The target is a MaoC-like domain-containing protein from Pontibacillus yanchengensis.

Target sequence: MKHEGKQTHVGEIARVTRKHVARYIRASGDDNPIHYDEEAARNTGFNRPIVHGMWTLGVMTSYVWKWYGSHVQLTTVDASFKHPLFLEDSLLIKGEVVESRGSDIKMKLMAKNQDDQTLVSTQIVIKGAR

Starting nanobody, numbered sequentially along the chain: EVQLVESGGGLVQPGGSLRLSCAASGSISSFYVVAWYRQAPGKGRELVAGILRGGMPDYADSVKGRFTISRDNAKNTLYLQMNSLRPEDTAVYYCAFSRRGSLNEEDFDYWGQGTLVTVSS

Predicted complex (target, then binder):
Amino acid sequence: MKHEGKQTHVGEIARVTRKHVARYIRASGDDNPIHYDEEAARNTGFNRPIVHGMWTLGVMTSYVWKWYGSHVQLTTVDASFKHPLFLEDSLLIKGEVVESRGSDIKMKLMAKNQDDQTLVSTQIVIKGAR
Amino acid sequence: EVQLVESGGGLVQPGGSLRLSCAASGSISSFYVVAWYRQAPGKGRELVAGILRGGMPDYADSVKGRFTISRDNAKNTLYLQMNSLRPEDTAVYYCAFSRRGSLNEEDFDYWGQGTLVTVSS
Repeated sequence: MKHEGKQTHVGEIARVTRKHVARYIRASGDDNPIHYDEEAARNTGFNRPIVHGMWTLGVMTSYVWKWYGSHVQLTTVDASFKHPLFLEDSLLIKGEVVESRGSDIKMKLMAKNQDDQTLVSTQIVIKGAR
Repeated sequence: EVQLVESGGGLVQPGGSLRLSCAASGSISSFYVVAWYRQAPGKGRELVAGILRGGMPDYADSVKGRFTISRDNAKNTLYLQMNSLRPEDTAVYYCAFSRRGSLNEEDFDYWGQGTLVTVSS
């Protein structure tokens, strides 16, 4: 186990836009109107349209590749969705190495909004990091 | 090459406030993370707060709710507003700039020389 001071990486999306959501709808086929229509969101108990949880997780994993390179493999993803991300919110991605063995790394990741609410918490095993 | 100069340190009583400034000789918006670190006597240097290029801050748990990091890109200046100061906040405070998405001390390439904050009755 590697404890030479916790290695902590950060990434952000300064503002989650309707363009981000529209692109994800086209790619995923998930066009549930709660993601773009204000009345539909209100009918499910949200004040504003919510961003797809899987988009947020995708952003988190994309930052792992930015930090470690596109050659690494992500072999385990375990995600807990805690709070919705809304359109126009800002997103902080924070990753902390919690275990390192040879070329393999276990990382705890957290996505937070501008109000310091945790949106997604996940652990990822990264193969080939070294 | 970027030079960083901290100012605003001084002696303050517990419960008081100070505002630190870090003037940069170049554009701070070209850095991915700009941050404040501190080092108390006999201790290692620790992260106090960082702010990412898009504006998202991250704070050490010990200062959350009391300290606010901010920046003025037009003036190339990083700020740390410190409220409700405690004796344990006594330290030399450093600003630091990194082009990487990391909060690890060794990934910060540019450091100021520090400004002393003393919190004492």

All structures here were modelled, and every verdict on binding is a prediction drawn from them, not a measurement.

## V33I and N104T

Once V33I and N104T were made, the binder was predicted to grip far more loosely than the reference, meaning the best design so far. In CDR1, Val33 had only grazed target Val10, while Asn104 in CDR3 had rested against target Gln7 and hydrogen-bonded to the Thr8 backbone. The mutant could not be placed reliably, so neither change could be singled out.

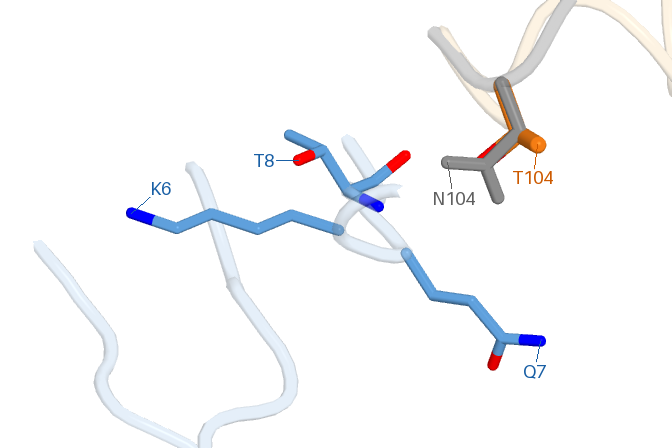
N104T laid onto the earlier design's pose near target Lys6, Gln7 and Thr8, with the old side chain gray, the new one orange and the target blue. Throughout, dashed lines are the polar contacts of just the one model drawn; only those that persist from model to model count as bonds in the text.

## G55P and L103N

The predicted effect of G55P and L103N on binding was strongly negative. Gly55 in CDR2 had hardly reached target Glu12, but Leu103 in CDR3 had made a backbone hydrogen bond with target Thr8 and covered Thr8 and Val10. No trustworthy pose emerged. Proline may have strained the loop, or polar asparagine may have suited the valine surface poorly.

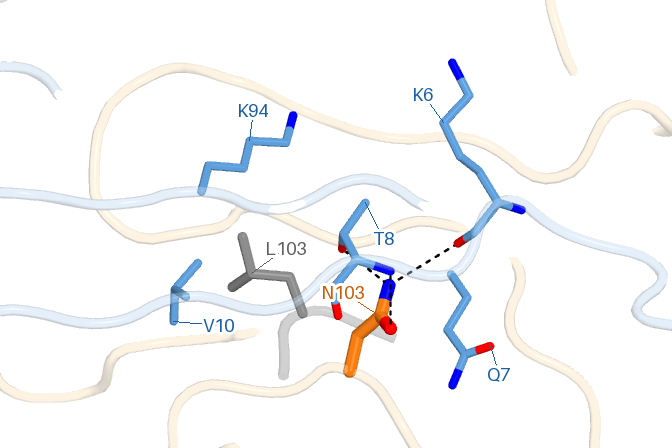
L103N beside target Gln7, Thr8 and Val10.

## Y32R and R53Y

The modelled outcome of Y32R and R53Y for engagement of the target was a large loss. The binder's Tyr32 had lain against target Val10 and Gly11, and its Arg53 had merely brushed target Glu12. The mutant's position was too uncertain to read contacts from, leaving the cause unresolved.

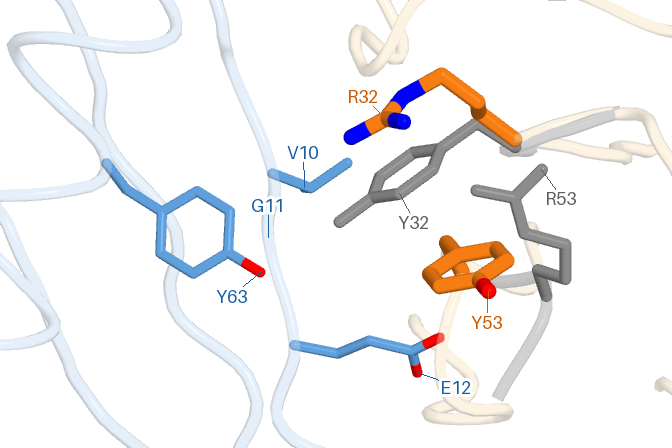
Y32R and R53Y laid onto the earlier design's pose near target Val10, Gly11, Glu12 and Tyr63.

## P57L and N104L

With P57L and N104L, the predicted grip was much looser than the reference's. Pro57 in CDR2 had been at the fringe of target Leu92. At binder position 104, leucine could not offer the side-chain hydrogen bond that asparagine had given the target's Thr8 backbone. That may have mattered, but there was no dependable pose to check.

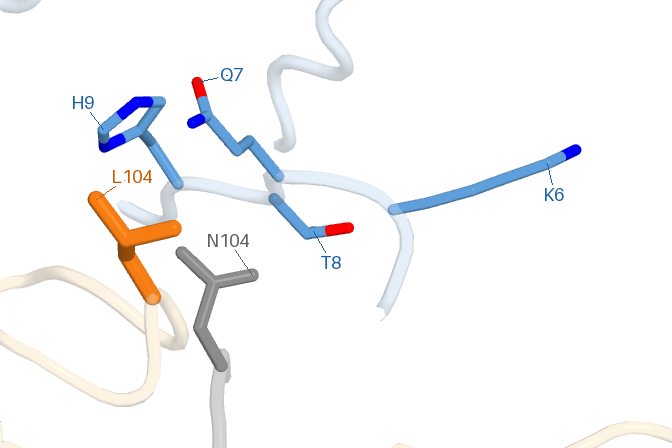
N104L beside target Lys6, Gln7, Thr8 and His9.

## G101M

The computed effect of G101M on binding was strongly positive. Gly101 in CDR3 had offered only a backbone hydrogen bond to target Val10. Methionine kept that bond and reached the target's helical residues Tyr63, Lys66 and Trp67, although binder Tyr32 lost its contact with target Gly11.

The gain probably came from filling unused space: a flexible, nonpolar side chain suits two aromatic rings and the hydrocarbon stem of a lysine. This mutant became the reference.

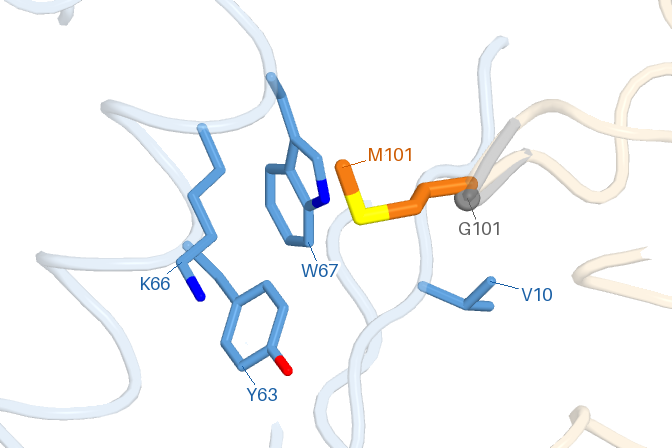
G101M among target Val10, Tyr63, Lys66 and Trp67.

## P57A and N104T

For P57A and N104T, the predicted outcome was an improvement. Binder Ala57 stayed as marginal to target Leu92 as proline had been. Binder Thr104 preserved asparagine's contacts with target Gln7 and Thr8 and added a backbone-to-backbone hydrogen bond with Thr8, while binder Met56 settled against target Glu12.

Threonine favors extended backbones, which may have helped it pair with this target strand. Still, neither change was tested alone, and N104T had fared badly alongside V33I. Both changes joined G101M in the new reference.

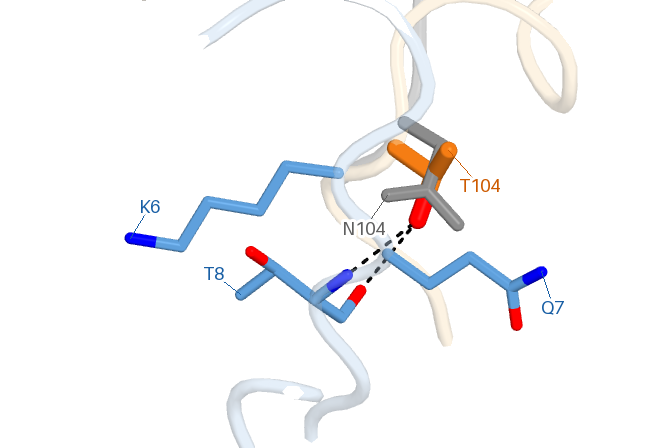
N104T beside target Lys6, Gln7 and Thr8.

## D58Y and T104H

Once D58Y and T104H were made, the binder was expected to hold on far more loosely than the reference. Asp58 in CDR2 had touched target Leu92 and formed a salt bridge with Lys94, whereas tyrosine only skimmed that lysine. Binder His104 kept target Gln7 but traded the Thr8 hydrogen bonds for contact and a hydrogen bond with Lys6. Either loss could have been costly.

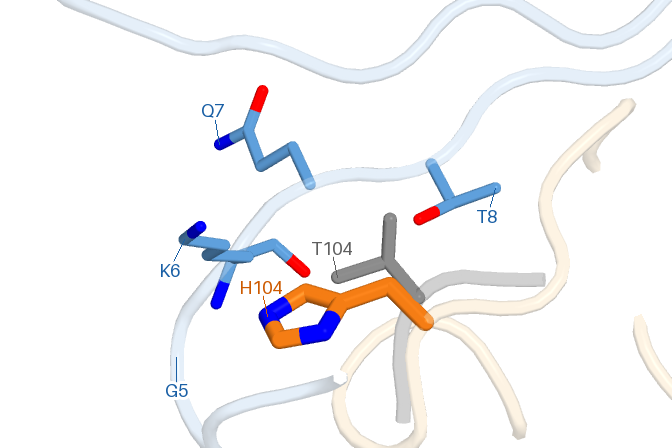
T104H beside target Lys6, Gln7 and Thr8.

## L52F and S102V

The effect of L52F and S102V on predicted binding was sharply negative. Leu52 in CDR2 had spanned target Val10, Gly11, Glu12 and Leu92, but phenylalanine kept only Val10 and Leu92. In CDR3, valine lacked the hydroxyl with which Ser102 had bonded to the target's Thr8 backbone. Binder Met101 also slipped off target Lys66, and a new hydrogen bond from binder Asp107 to target Gln7 evidently did not compensate.

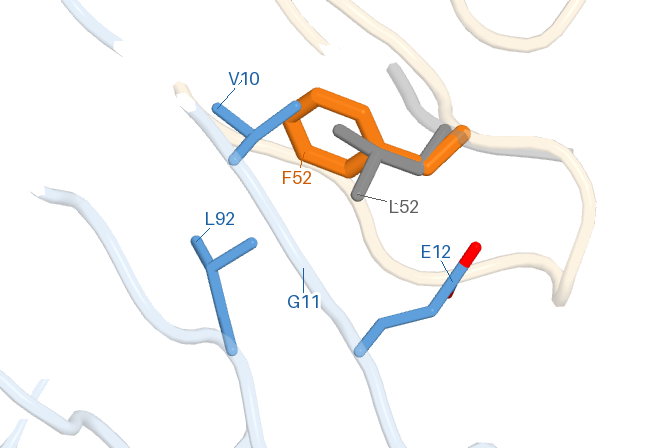
L52F among target Val10, Gly11, Glu12 and Leu92.

## Y32K

The modelled outcome of Y32K was a loss of engagement. In the reference, binder Tyr32 only lightly touched target Val10, Gly11, Glu12 and Tyr63, and lysine made no lasting contact at all. More tellingly, binder Met101 left target Tyr63, Lys66 and Trp67 for Val10. The tyrosine ring may therefore have worked indirectly, supporting the methionine's position.

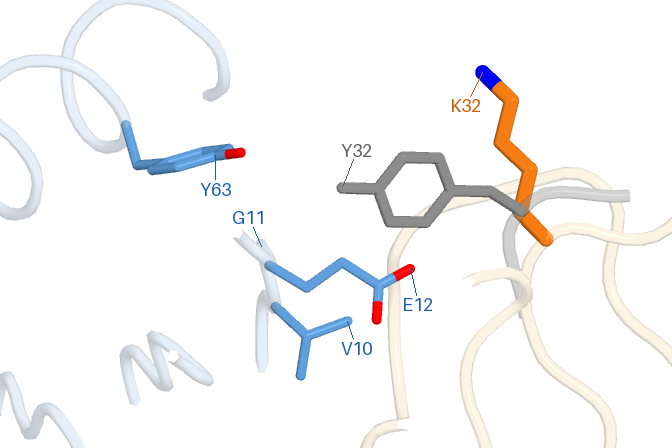
Y32K near target Val10, Gly11, Glu12 and Tyr63.

## G54N

With G54N, the binder was predicted to grip more loosely than the reference. Asparagine in CDR2 kept glycine's backbone hydrogen bond to target Glu12, touched Glu12 and Ala14, and bonded to the backbones of Ile13 and Leu91. However, binder Met56 lost both its hydrogen bond and its close fit with target Glu12, and binder Leu52 left target Gly11. The added side chain seems to have gained contacts at its neighbors' expense.

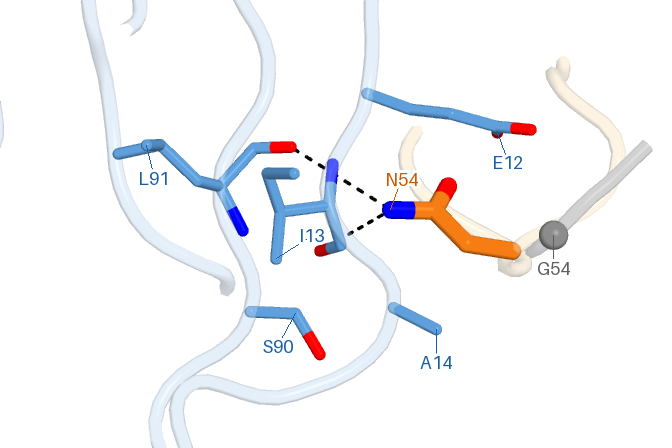
G54N among target Glu12, Ile13, Ala14 and Leu91.

## L52F and L103T

The computed effect of L52F and L103T was strongly negative. Binder Phe52 again missed target Gly11 and Glu12, suggesting that a rigid ring fitted this surface less well than leucine. Binder Thr103 retained the backbone bond with target Thr8 and added a side-chain one, but gave up leucine's nonpolar cover over Thr8 and Val10. With both positions altered, the cost could not be divided between them.

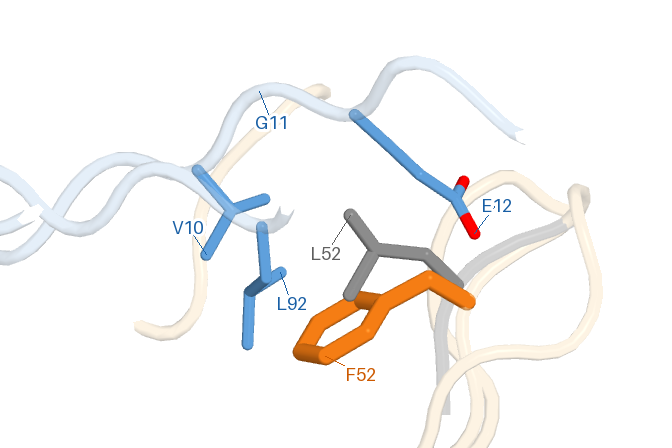
L52F beside target Val10, Gly11, Glu12 and Leu92.

## S102M

For S102M, the predicted outcome was a loss. The binder's new methionine lay along target Gln7, Thr8 and His9, but serine's hydrogen bond to the Thr8 backbone was gone. Broader contact apparently could not replace a well-placed polar partner for the edge of this strand.

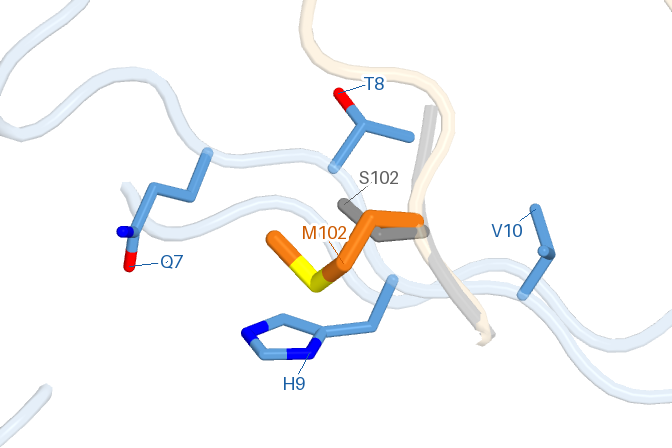
S102M beside target Gln7, Thr8 and His9.

## S102T

Once S102T was made, the binder was expected to grip about as tightly as the reference. Threonine, which also carries a hydroxyl close to the main chain, preserved the hydrogen bond to the target's Thr8 backbone. Its extra methyl group added no contact, and the reference kept serine.

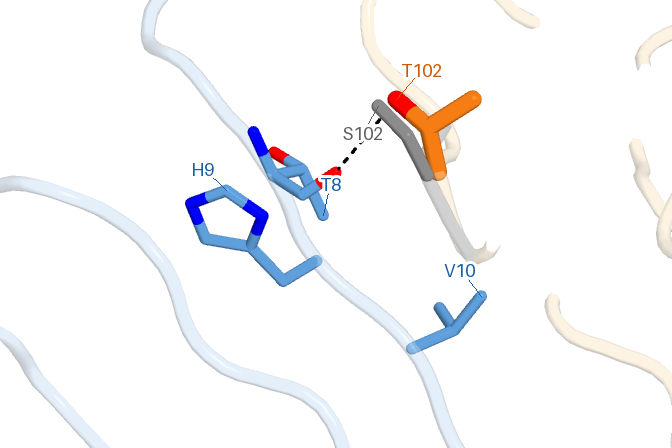
S102T beside target Thr8, His9 and Val10.

## D58I

The predicted effect of D58I on binding was negative. Isoleucine still touched target Leu92 but lost both the contact and the salt bridge with Lys94, and binder Leu52 came away from Leu92. With no other change present, this suggested that the spot preferred a charged partner for the lysine over more hydrophobic bulk.

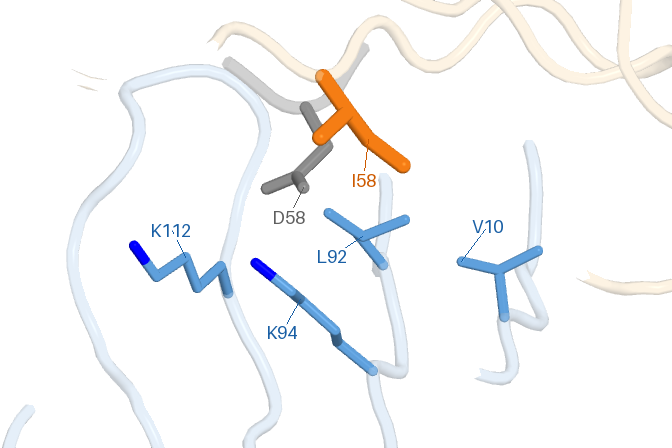
D58I near target Leu92, Lys94 and Lys112.

## M56I and S102W

The modelled outcome of M56I and S102W was a severe loss. Met56 in CDR2 had made a backbone hydrogen bond to target Glu12 and nestled among Glu12, Ser90, Leu91, Leu92, Asn113 and Gln114. The mutant found no credible pose. Branched isoleucine may have lacked methionine's reach, and tryptophan at binder position 102 removed the small hydroxyl, but their effects could not be separated.

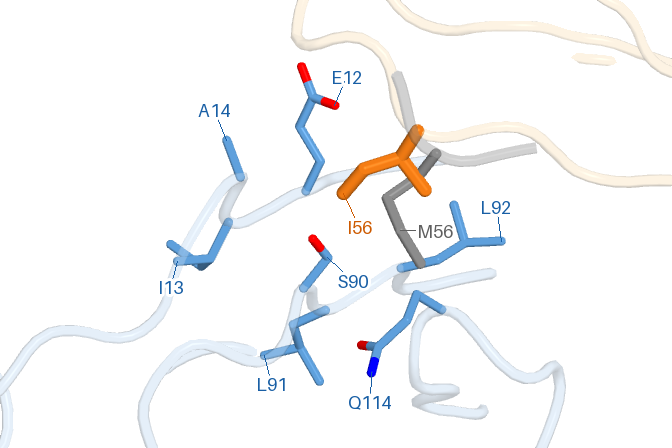
M56I among target Glu12, Ser90, Leu91, Leu92 and Gln114.

## S102Y

With S102Y, the predicted grip was far looser than the reference's. The tyrosine leaned on target His9 and made no bond to the Thr8 backbone, though binder Asp107 gained a hydrogen bond to target Gln7. Having a hydroxyl was apparently not enough, since tyrosine holds it much farther out than serine or threonine does.

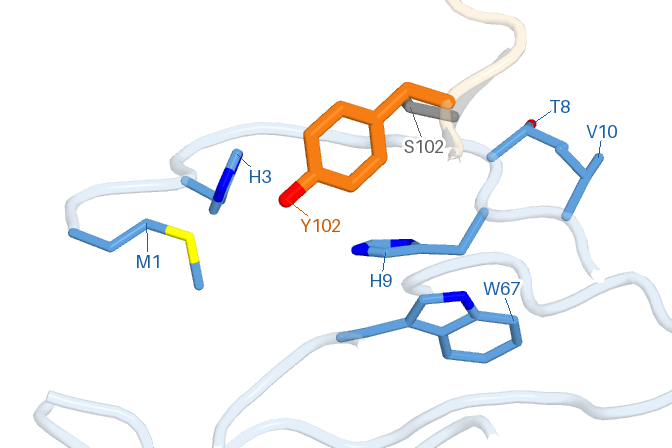
S102Y near target Thr8, His9, Val10 and Trp67.

## L52T and D58S

The computed effect of L52T and D58S was heavily negative. Binder Thr52 touched and hydrogen-bonded to target Glu12 but abandoned Val10, Gly11 and Leu92. Binder Ser58 reduced the salt bridge with target Lys94 to a hydrogen bond. In addition, binder Met56 lost target Glu12, and binder Met101 lost target Lys66. The new polar bonds seemed a poor exchange for nonpolar coverage and charge pairing.

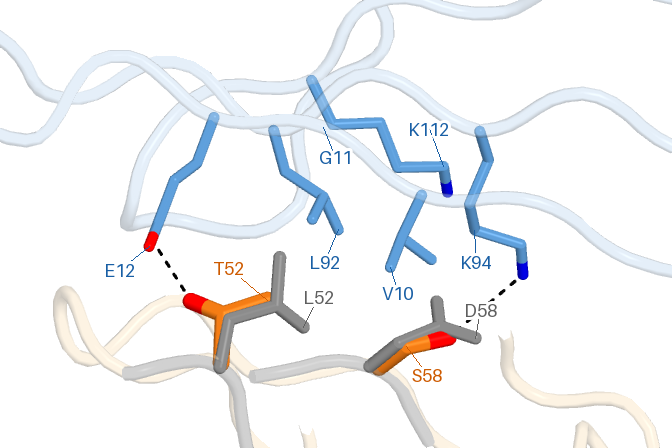
L52T and D58S among target Val10, Glu12, Leu92 and Lys94.

## What the predictions favored

The best design overall carried P57A, G101M and N104T. It had a confidently modelled interface and was predicted to bind far better than the starting nanobody.

Final sequence: EVQLVESGGGLVQPGGSLRLSCAASGSISSFYVVAWYRQAPGKGRELVAGILRGGMADYADSVKGRFTISRDNAKNTLYLQMNSLRPEDTAVYYCAFSRRMSLTEEDFDYWGQGTLVTVSS

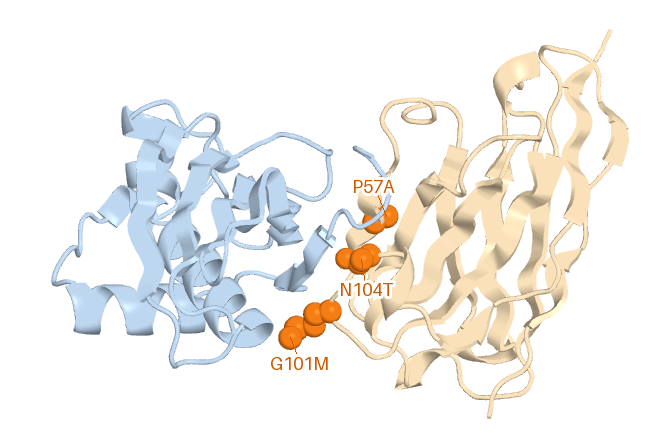
The whole final complex, with the target pale blue, the binder pale orange and side chains that differ from the start as orange spheres.

In CDR3, the predictions favored a backbone paired with the target strand at Thr8 and Val10. The clearest gain was a flexible, nonpolar methionine at binder position 101, reaching target Tyr63, Lys66 and Trp67, perhaps supported by Tyr32 in CDR1. Binder position 102 called for a short hydroxyl side chain, serine or threonine. Leucine at 103 and threonine at 104 completed the best arrangement, though neither position was varied alone.

In CDR2, the predictions favored glycine at 54 beside target Glu12 and aspartate at 58 opposite target Lys94. Leu52 and Met56 supplied broad contact around target Glu12 and Leu92, but were only ever replaced in double mutants. The binder's framework Lys64, which formed a salt bridge with target Asp116 while sitting near the like-charged Lys112, went untested.

The models argued against large or nonpolar side chains at binder position 102, removing the charge at 58, and putting lysine at 32. Above all, they disfavored new contacts bought by displacing the ones that already held these loops against the target.